The binder covered a largely helical surface of its target, a predicted PIN-domain nucleic acid-binding protein from Eggerthellaceae. Nonpolar side chains lay among charged ones on this surface, which also took in parts of neighbouring loops and strands. The starting design, a 63-residue minibinder, met it mainly with its first helix, with further contacts from a loop and the second helix.

Target sequence: MSRVLIDTNIWVDIVLNRPNHVAESKCAVMACFDQGDEVLVPATSLKDIFYFAAKSAGADAGYAAVGLVLEIATIVQVDELVCRNALSLERPDYEDGIVSACALAEQASAIVTRDAASFNDLPIPKYSPAEFLAVRGYEPVSV

Starting binder sequence: MTREEARREVLRLIRRHKRALKFYQALQEFNNFPSTSDEGLKRYIEREKKIIKELEKLYEALS

The two are predicted to dock like this:
């Protein structure tokens, strides 16, 4: 069973039903469940998920979004070691460093994010939702 | 595998399938696009419910 770290922007796509992104983002998470992967989410993502959901649809939506993620995903702690390791991984983007350090600490096999570009030599591949679906051989659900 | 190890593994599987079920149910609530198949999501939901039910029976049998 592999572990897949799903970045904040994928969850925001799904929770806010973003028209141009939601289809591939939800399919990437569906592929994880269908193929028996553990879905990982960094603890720092929860506050961002709350912020965007609350900004869009009010505080109740923010709490509902966080509640959903807590029910379906394994939350990866962001402790001092993760924070320190993130400093050594990424420049100039510390948030991507946190995500990468979490993925390393959990031995994730992949990171799924719409911002898949990387400027470090991370042993864990980063994929867009479409790239992830292609690599995993998962066909999106169609009408 | 001991009975206790087997019970723990079955509980882990129940947790995973309950997480999947919750996700599919949430997608059904947010599924406002005409291109998304409600019938497809309904089949995923029913599949997960059946799997959970069988795993819960197995968990009880291992008690």
């Amino acid at each position: 069973m592999s572990r897949v770290l799903i970045d904040t922007n994928i969850w925001v796509d799904i929770v806010l039903n973003r028209p141009n992104h939601v289809a591939e983002s939800k399919c990437a998470v569906m592929a994880c469940f269908d193929q028996g992967d553990e879905v990982l989410v960094p603890a720092t993502s929860l506050k961002d998920i709350f912020y965007f959901a609350a900004k869009s649809a009010g505080a109740d939506a923010g709490y509902a979004a966080v509640g959903l993620v807590l029910e379906i995903a394994t939350i990866v702690q962001v402790d001092e070691l993760v924070c320190r390791n993130a400093l050594s991984l990424e420049r100039p983007d510390y948030e991507d460093g946190i995500v990468s350090a979490c993925a390393l600490a959990e031995q994730a096999s992949a990171i799924v994010t719409r911002d898949a570009a990387s400027f470090n030599d991370l042993p864990i591949p980063k994929y867009s939702p479409a790239e992830f679906l292609a690599v995993r051989g998962y066909e999106p659900v169609s009408v | 595998m001991t009975r206790e190890e087997a019970r723990r593994e079955v509980l882990r599987l129940i947790r995973r399938h309950k997480r999947a079920l919750k996700f599919y149910q949430a997608l059904q609530e947010f599924n406002n696009f005409p291109s998304t198949s409600d019938e497809g999501l309904k089949r995923y939901i029913e599949r997960e419910k059946k799997i959970i039910k069988e795993l819960e029976k197995l968990y009880e049998a291992l008690s």

All structures and outcomes here were computed rather than measured, and real binding may differ. Each round edited the best binder so far, the incumbent, and was judged against it.

## Round 1: L27Q/R47N

Binder L27, in the first helix, lay against target K26 and M30, while binder R47, in the second, formed a salt bridge with target D34. With L27Q/R47N, predicted binding deteriorated sharply relative to the starting design, which remained the incumbent. The variant could not be placed reliably on the target. Losing either a nonpolar contact or a charge pair could have been responsible.

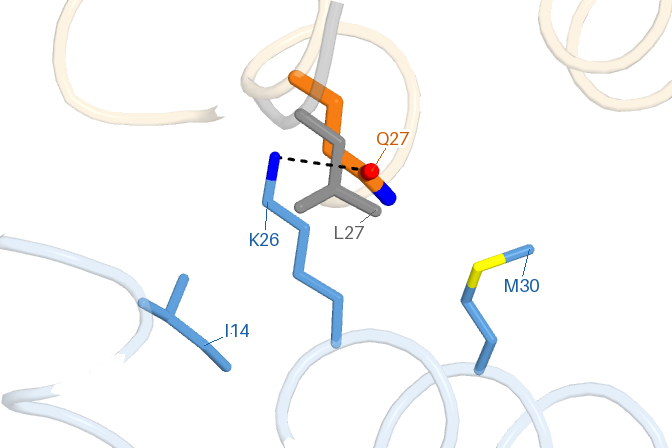
L27Q is shown with target I14, K26 and M30, with the old side chain in gray, the new one in orange and target residues in blue. Here and below, any dashes link polar atoms that lie close in one sampled model; only those that persist from model to model count as bonds in the text.

## Round 2: A26Y

Binder A26, in the first helix, touched target L68. The predicted effect of A26Y on binding was an improvement, and the variant became the incumbent. The tyrosine also met target L68; elsewhere, binder R19 gained contact with target F33, and binder K22 lost target I72. A larger side chain may have buried more nonpolar surface, although it gained no new partner.

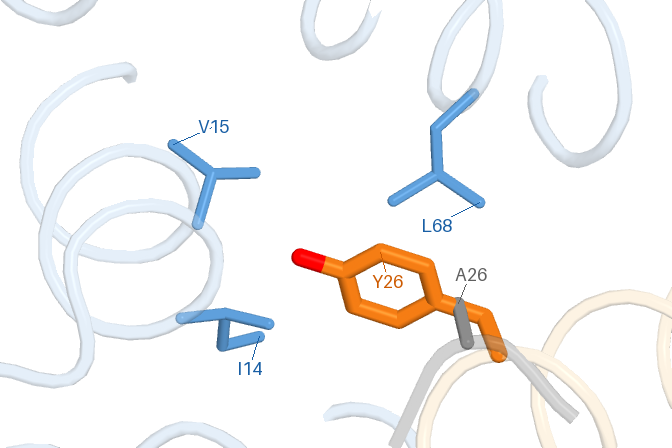
A26Y is shown with target I14, V15 and L68.

## Round 3: K22R

Binder K22, in the first helix, rested against target E71. Relative to the incumbent, K22R was predicted to bind about the same, and it was not kept. The arginine formed a salt bridge with target E71 and reached I72, while binder Y44 lost a hydrogen bond to target Y138. These changes may have offset one another, or each may have mattered little.

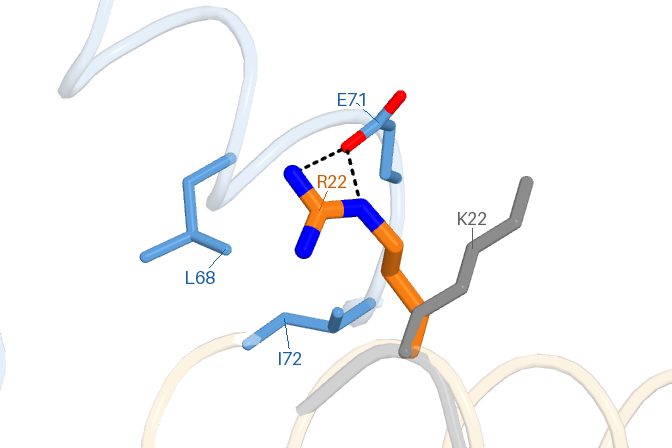
K22R is shown with target L68, E71 and I72.

## Round 4: F30T/S35Y

In the binder's loop, F30 only grazed target N17, and S35 had no consistent partner. With F30T/S35Y, predicted binding improved, and both edits were carried forward. Binder T30 formed a hydrogen bond to target K26. Binder Y35 lay against target C27, L133, Y138, E139 and V141, with a hydrogen bond to the E139 backbone. The ring's broad, largely nonpolar contact and the threonine's polar one were both plausible contributors, but neither edit was tested alone.

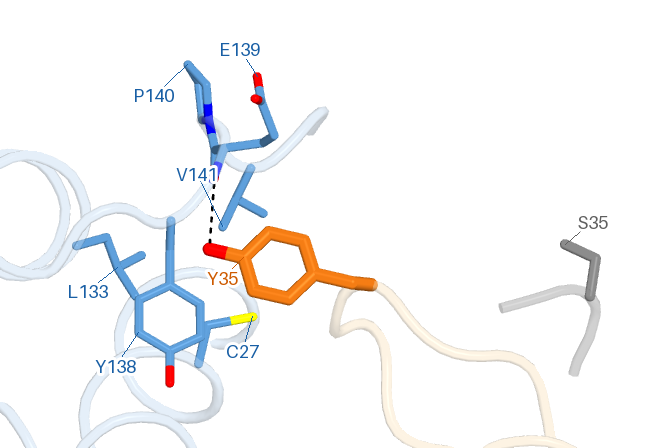
S35Y is shown with target C27, L133, Y138, E139, P140 and V141, with the old binder overlaid on the new pose.

## Round 5: Y26M

Binder Y26 by now touched target I14 as well as L68. The computed effect of Y26M on binding was neutral, so tyrosine stayed. Methionine kept both partners and added target K26, and binder Y44 gained a hydrogen bond to target D34. This suggested that the position benefited from nonpolar bulk, with no particular need for a ring or hydroxyl group.

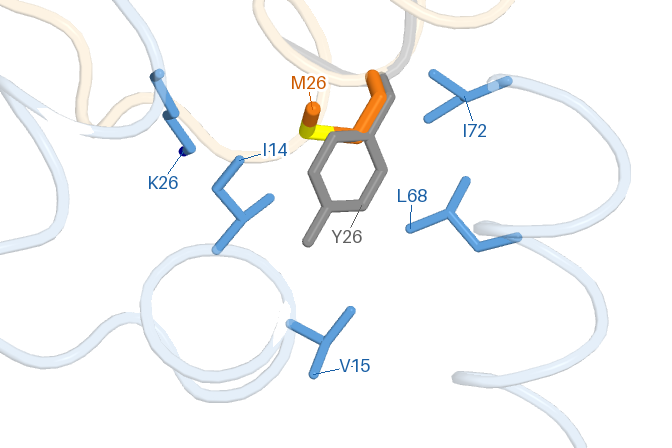
Y26M is shown with target I14, V15, K26, L68 and I72.

## Round 6: R16K/Y35A

Binder R16, in the first helix, touched target M1 and G36 and hydrogen-bonded to the G36 backbone; binder Y35 covered the patch around target C27, L133 and V141. Relative to the incumbent, R16K/Y35A was expected to bind worse, and it was set aside. Lysine retained only the hydrogen bond, and alanine merely brushed target C27. Removing the ring was a likely cost, but its effect could not be separated from that of R16K.

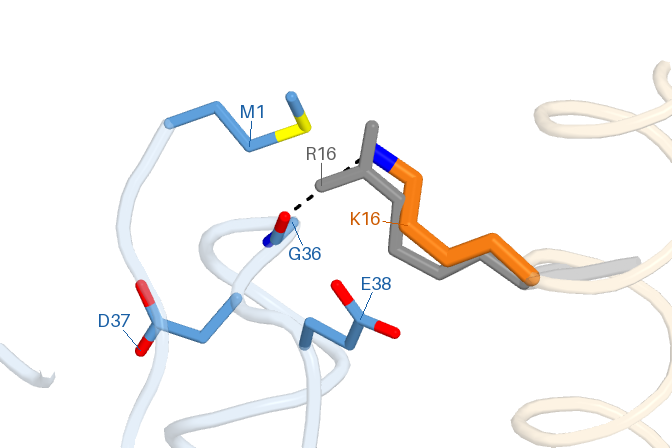
R16K is shown with target M1, G36, D37 and E38.

## Round 7: L27A/F33I

Binder L27 contacted target K26, while binder F33, in the loop, had only a glancing contact with target A23. With L27A/F33I, modelled binding deteriorated, and the incumbent stood. The alanine had no lasting contact, whereas the isoleucine reached target M30. That gain may have failed to make up for the missing leucine, although F33I could have carried a cost of its own.

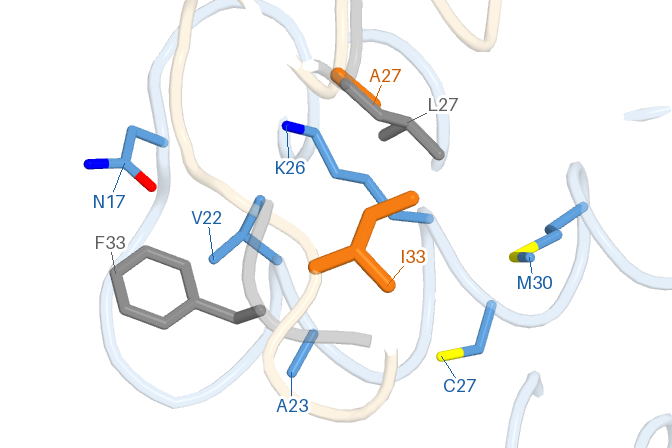
L27A/F33I is shown with target N17, V22, A23, K26, C27 and M30.

## Round 8: K22H

Binder K22 still lay against target E71. The effect of K22H on predicted binding was neutral, and lysine was retained. Histidine hydrogen-bonded to both the side chain and the backbone of target E71. Meanwhile, binder R12 lost target M1, and binder R16 lost its hydrogen bond to target G36. As with arginine, extra polar contacts here appeared to bring no net benefit.

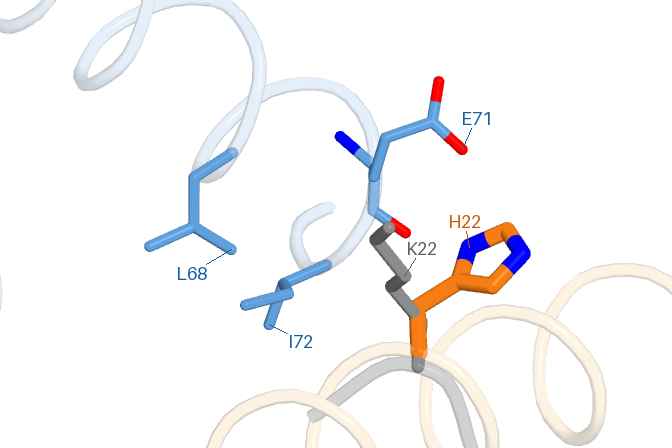
K22H is shown with target L68, E71 and I72.

## Round 9: R19I

Binder R19, in the first helix, lay along target F33, I72 and T74 and hydrogen-bonded to T74. Relative to the incumbent, R19I was predicted to bind far worse and was discarded. No dependable model of the complex emerged. Arginine probably suited this site by combining a long aliphatic stem with a polar tip; the shorter, branched isoleucine offered neither that reach nor a side-chain hydrogen bond.

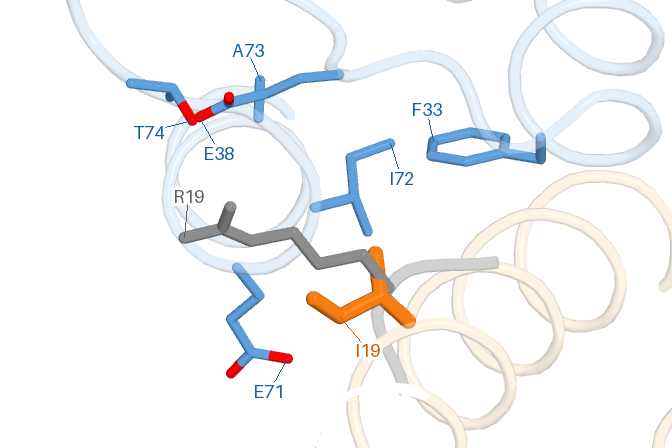
R19I is shown with target F33, E38, E71, I72, A73 and T74.

## Round 10: L27F

Binder L27 rested against target K26. The computed effect of L27F on binding was a large reduction, and leucine stayed. Phenylalanine touched both target K26 and M30, so the contacts did not explain the result. One possibility was that a rigid, bulkier ring fitted poorly in a space suited to leucine.

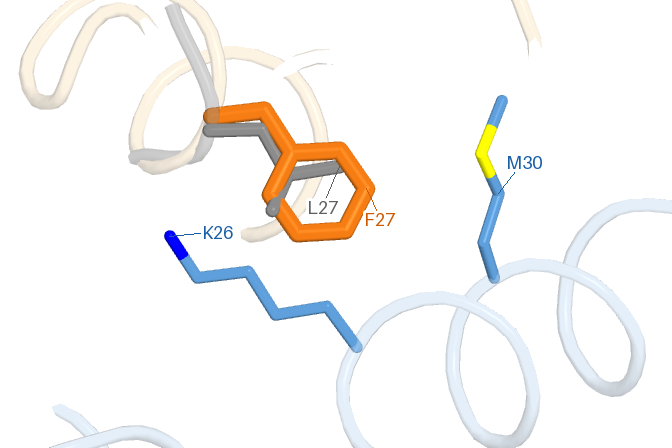
L27F is shown with target K26 and M30.

## Round 11: R16F

Binder R16 met target M1 and G36, with a hydrogen bond to the latter's backbone. Relative to the incumbent, R16F was expected to bind better, and it was adopted. The ring settled against target F33 and G36, and the backbone of binder N31 gained a hydrogen bond to target K26. Covering an aromatic side chain and the accessible backbone of a glycine probably outweighed the hydrogen bond given up.

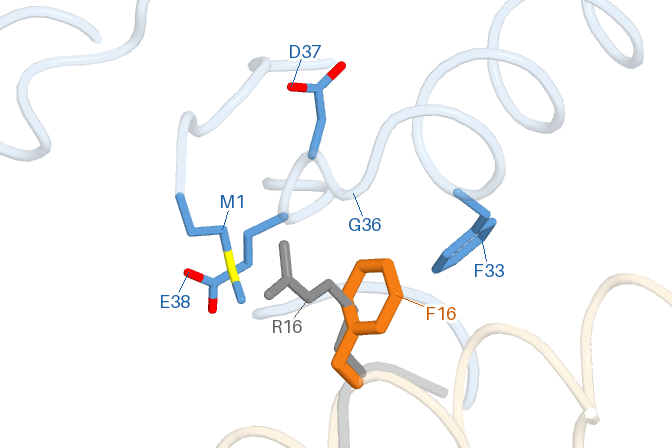
R16F is shown with target M1, F33, G36, D37 and E38.

## Round 12: K22R

In the new incumbent, binder K22 touched target E71 and I72 and formed a salt bridge with E71. With K22R, predicted binding was essentially unchanged, and the edit was not kept. Arginine reproduced those contacts, while binder N31 lost its backbone hydrogen bond to target K26. The two positive side chains appeared interchangeable here.

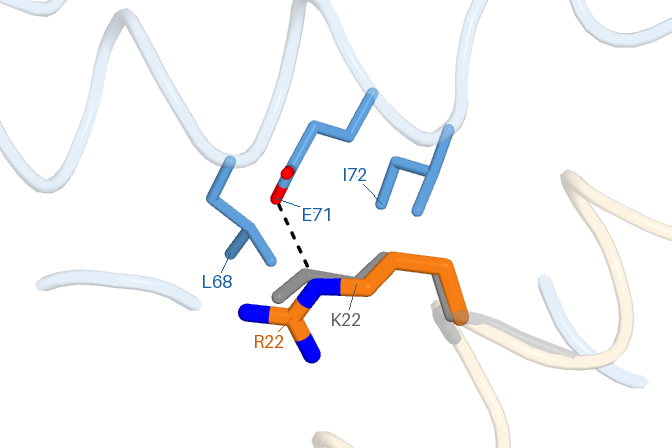
K22R is shown with target L68, E71 and I72.

## Round 13: Y44K

Binder Y44, in the second helix, leaned on target M30. The modelled effect of Y44K on binding was an improvement, and the variant became the incumbent. Lysine formed a salt bridge with target D34, and binder Y24 gained hydrogen bonds to that aspartate's side chain and backbone. Binder Y35 exchanged target Y138 for A23, and binder K22 and P34 lost some contact. Better pairing with the acidic target D34 was the likeliest source of the gain.

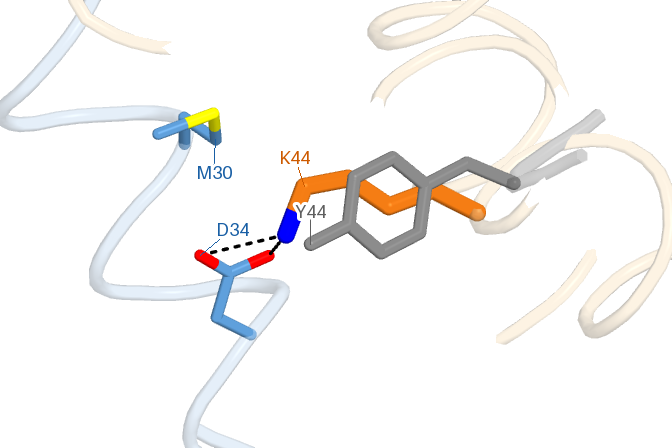
Y44K is shown with target M30 and D34.

## Round 14: Q28L

Binder Q28, in the first helix, made no persistent contact with the target. Relative to the incumbent, Q28L was predicted to bind about equally well, and glutamine stayed. Leucine found no partner either, although binder K22 regained target I72. Added hydrophobicity presumably offered little at a position outside the interface.

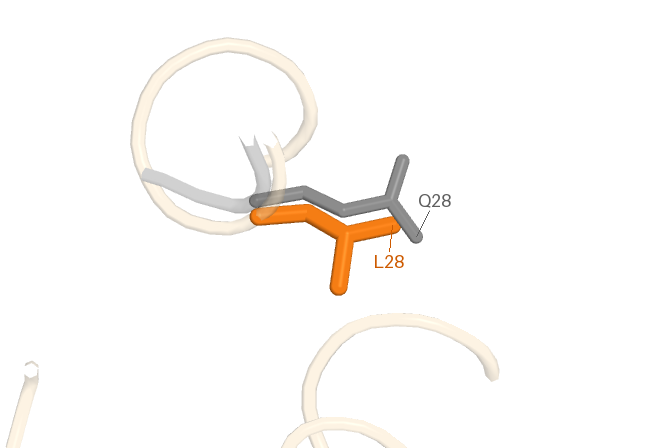
Q28L is shown with no target residue near enough to be drawn.

## Round 15: L27G

Binder L27 now lay against both target K26 and M30. With L27G, computed binding deteriorated greatly, and the incumbent was retained. Glycine kept neither partner, binder Y24 lost target M30, and the loop's contacts shifted. Removing the side chain probably left a gap at the interface, and glycine's flexibility may also have weakened the helix.

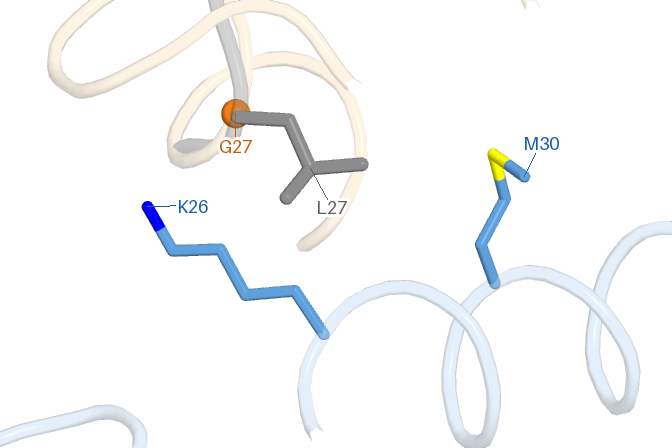
L27G is shown with target K26 and M30.

## Round 16: L27N

The same binder leucine, touching target K26 and M30, was next replaced by asparagine. The predicted effect of L27N on binding was a large reduction, and the edit was dropped. Asparagine touched and hydrogen-bonded to target K26 but no longer met M30, and binder Y24 and Y35 also lost contacts. A hydrogen bond apparently could not substitute for leucine's nonpolar fit.

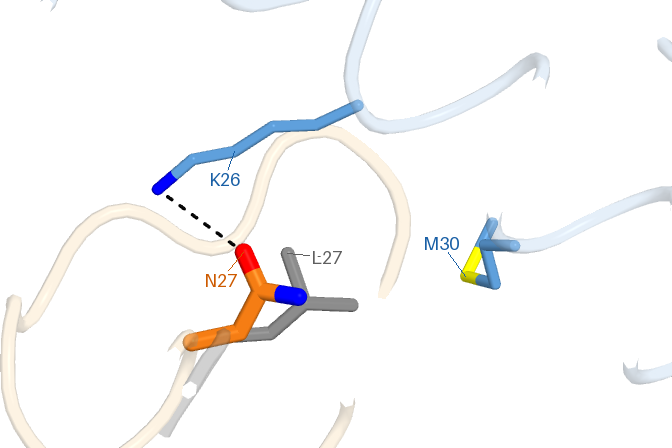
L27N is shown with target K26 and M30.

## Round 17: R19I/P34M

Binder R19 contacted target F33, I72, A73 and T74, with a hydrogen bond to T74; binder P34, in the loop, touched target A23 and V141. Relative to the incumbent, R19I/P34M was expected to bind far worse and was not adopted. The binder took a different pose, with isoleucine against target M30, F33 and I72 and methionine just skimming target V15 and L16. Round 9 suggested that R19I could suffice for such a loss, leaving the effect of P34M unknown.

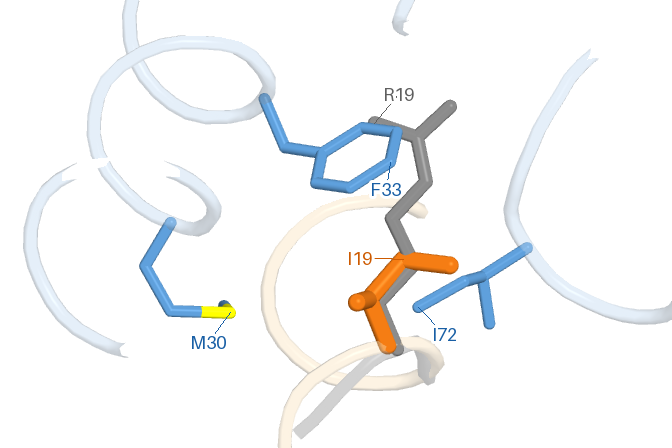
R19I is shown with target M30, F33 and I72, with the old binder overlaid on the new pose.

## The final design

The best design overall was the incumbent from round 13, which carried R16F/A26Y/F30T/S35Y/Y44K. It was predicted to bind far better than the starting design, and its interface was modelled with confidence.

Final binder sequence: MTREEARREVLRLIRFHKRALKFYQYLQETNNFPYTSDEGLKRKIEREKKIIKELEKLYEALS

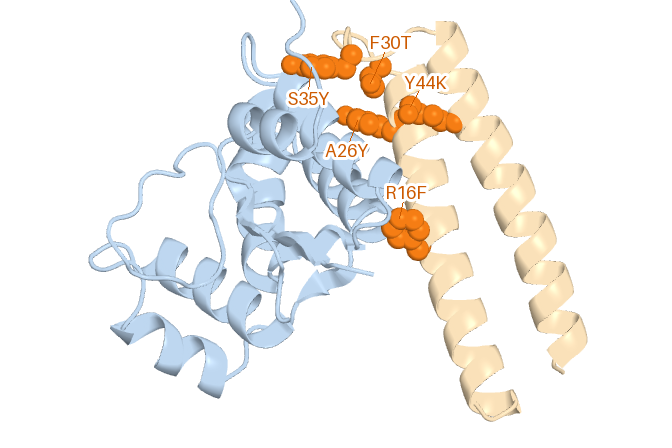
The whole final complex is shown with the target in pale blue, the binder in pale orange and the side chains that differ from the start as orange spheres.

## What the predictions favored

The predictions favored a largely nonpolar face on the binder's first helix: phenylalanine at position 16 against target F33 and G36, a large residue such as tyrosine or methionine at 26 against target I14 and L68, and leucine at 27 against target K26 and M30. They also favored arginine at binder position 19, reaching target T74. Binder A20, F23 and Y24 completed this face around target M30 and F33 but were never varied.

Beyond that helix, they favored lysine at binder position 44, opposite target D34. In the loop they favored, as a pair, a small hydrogen-bonding threonine at 30 near target K26 and a tyrosine at 35 over target C27, L133 and V141.

Binder position 22 accepted lysine, arginine or histidine, and position 28 glutamine or leucine. The clearest edits to avoid were R19I and the replacement of binder L27, where every variant with a smaller, polar or aromatic residue was predicted to bind worse.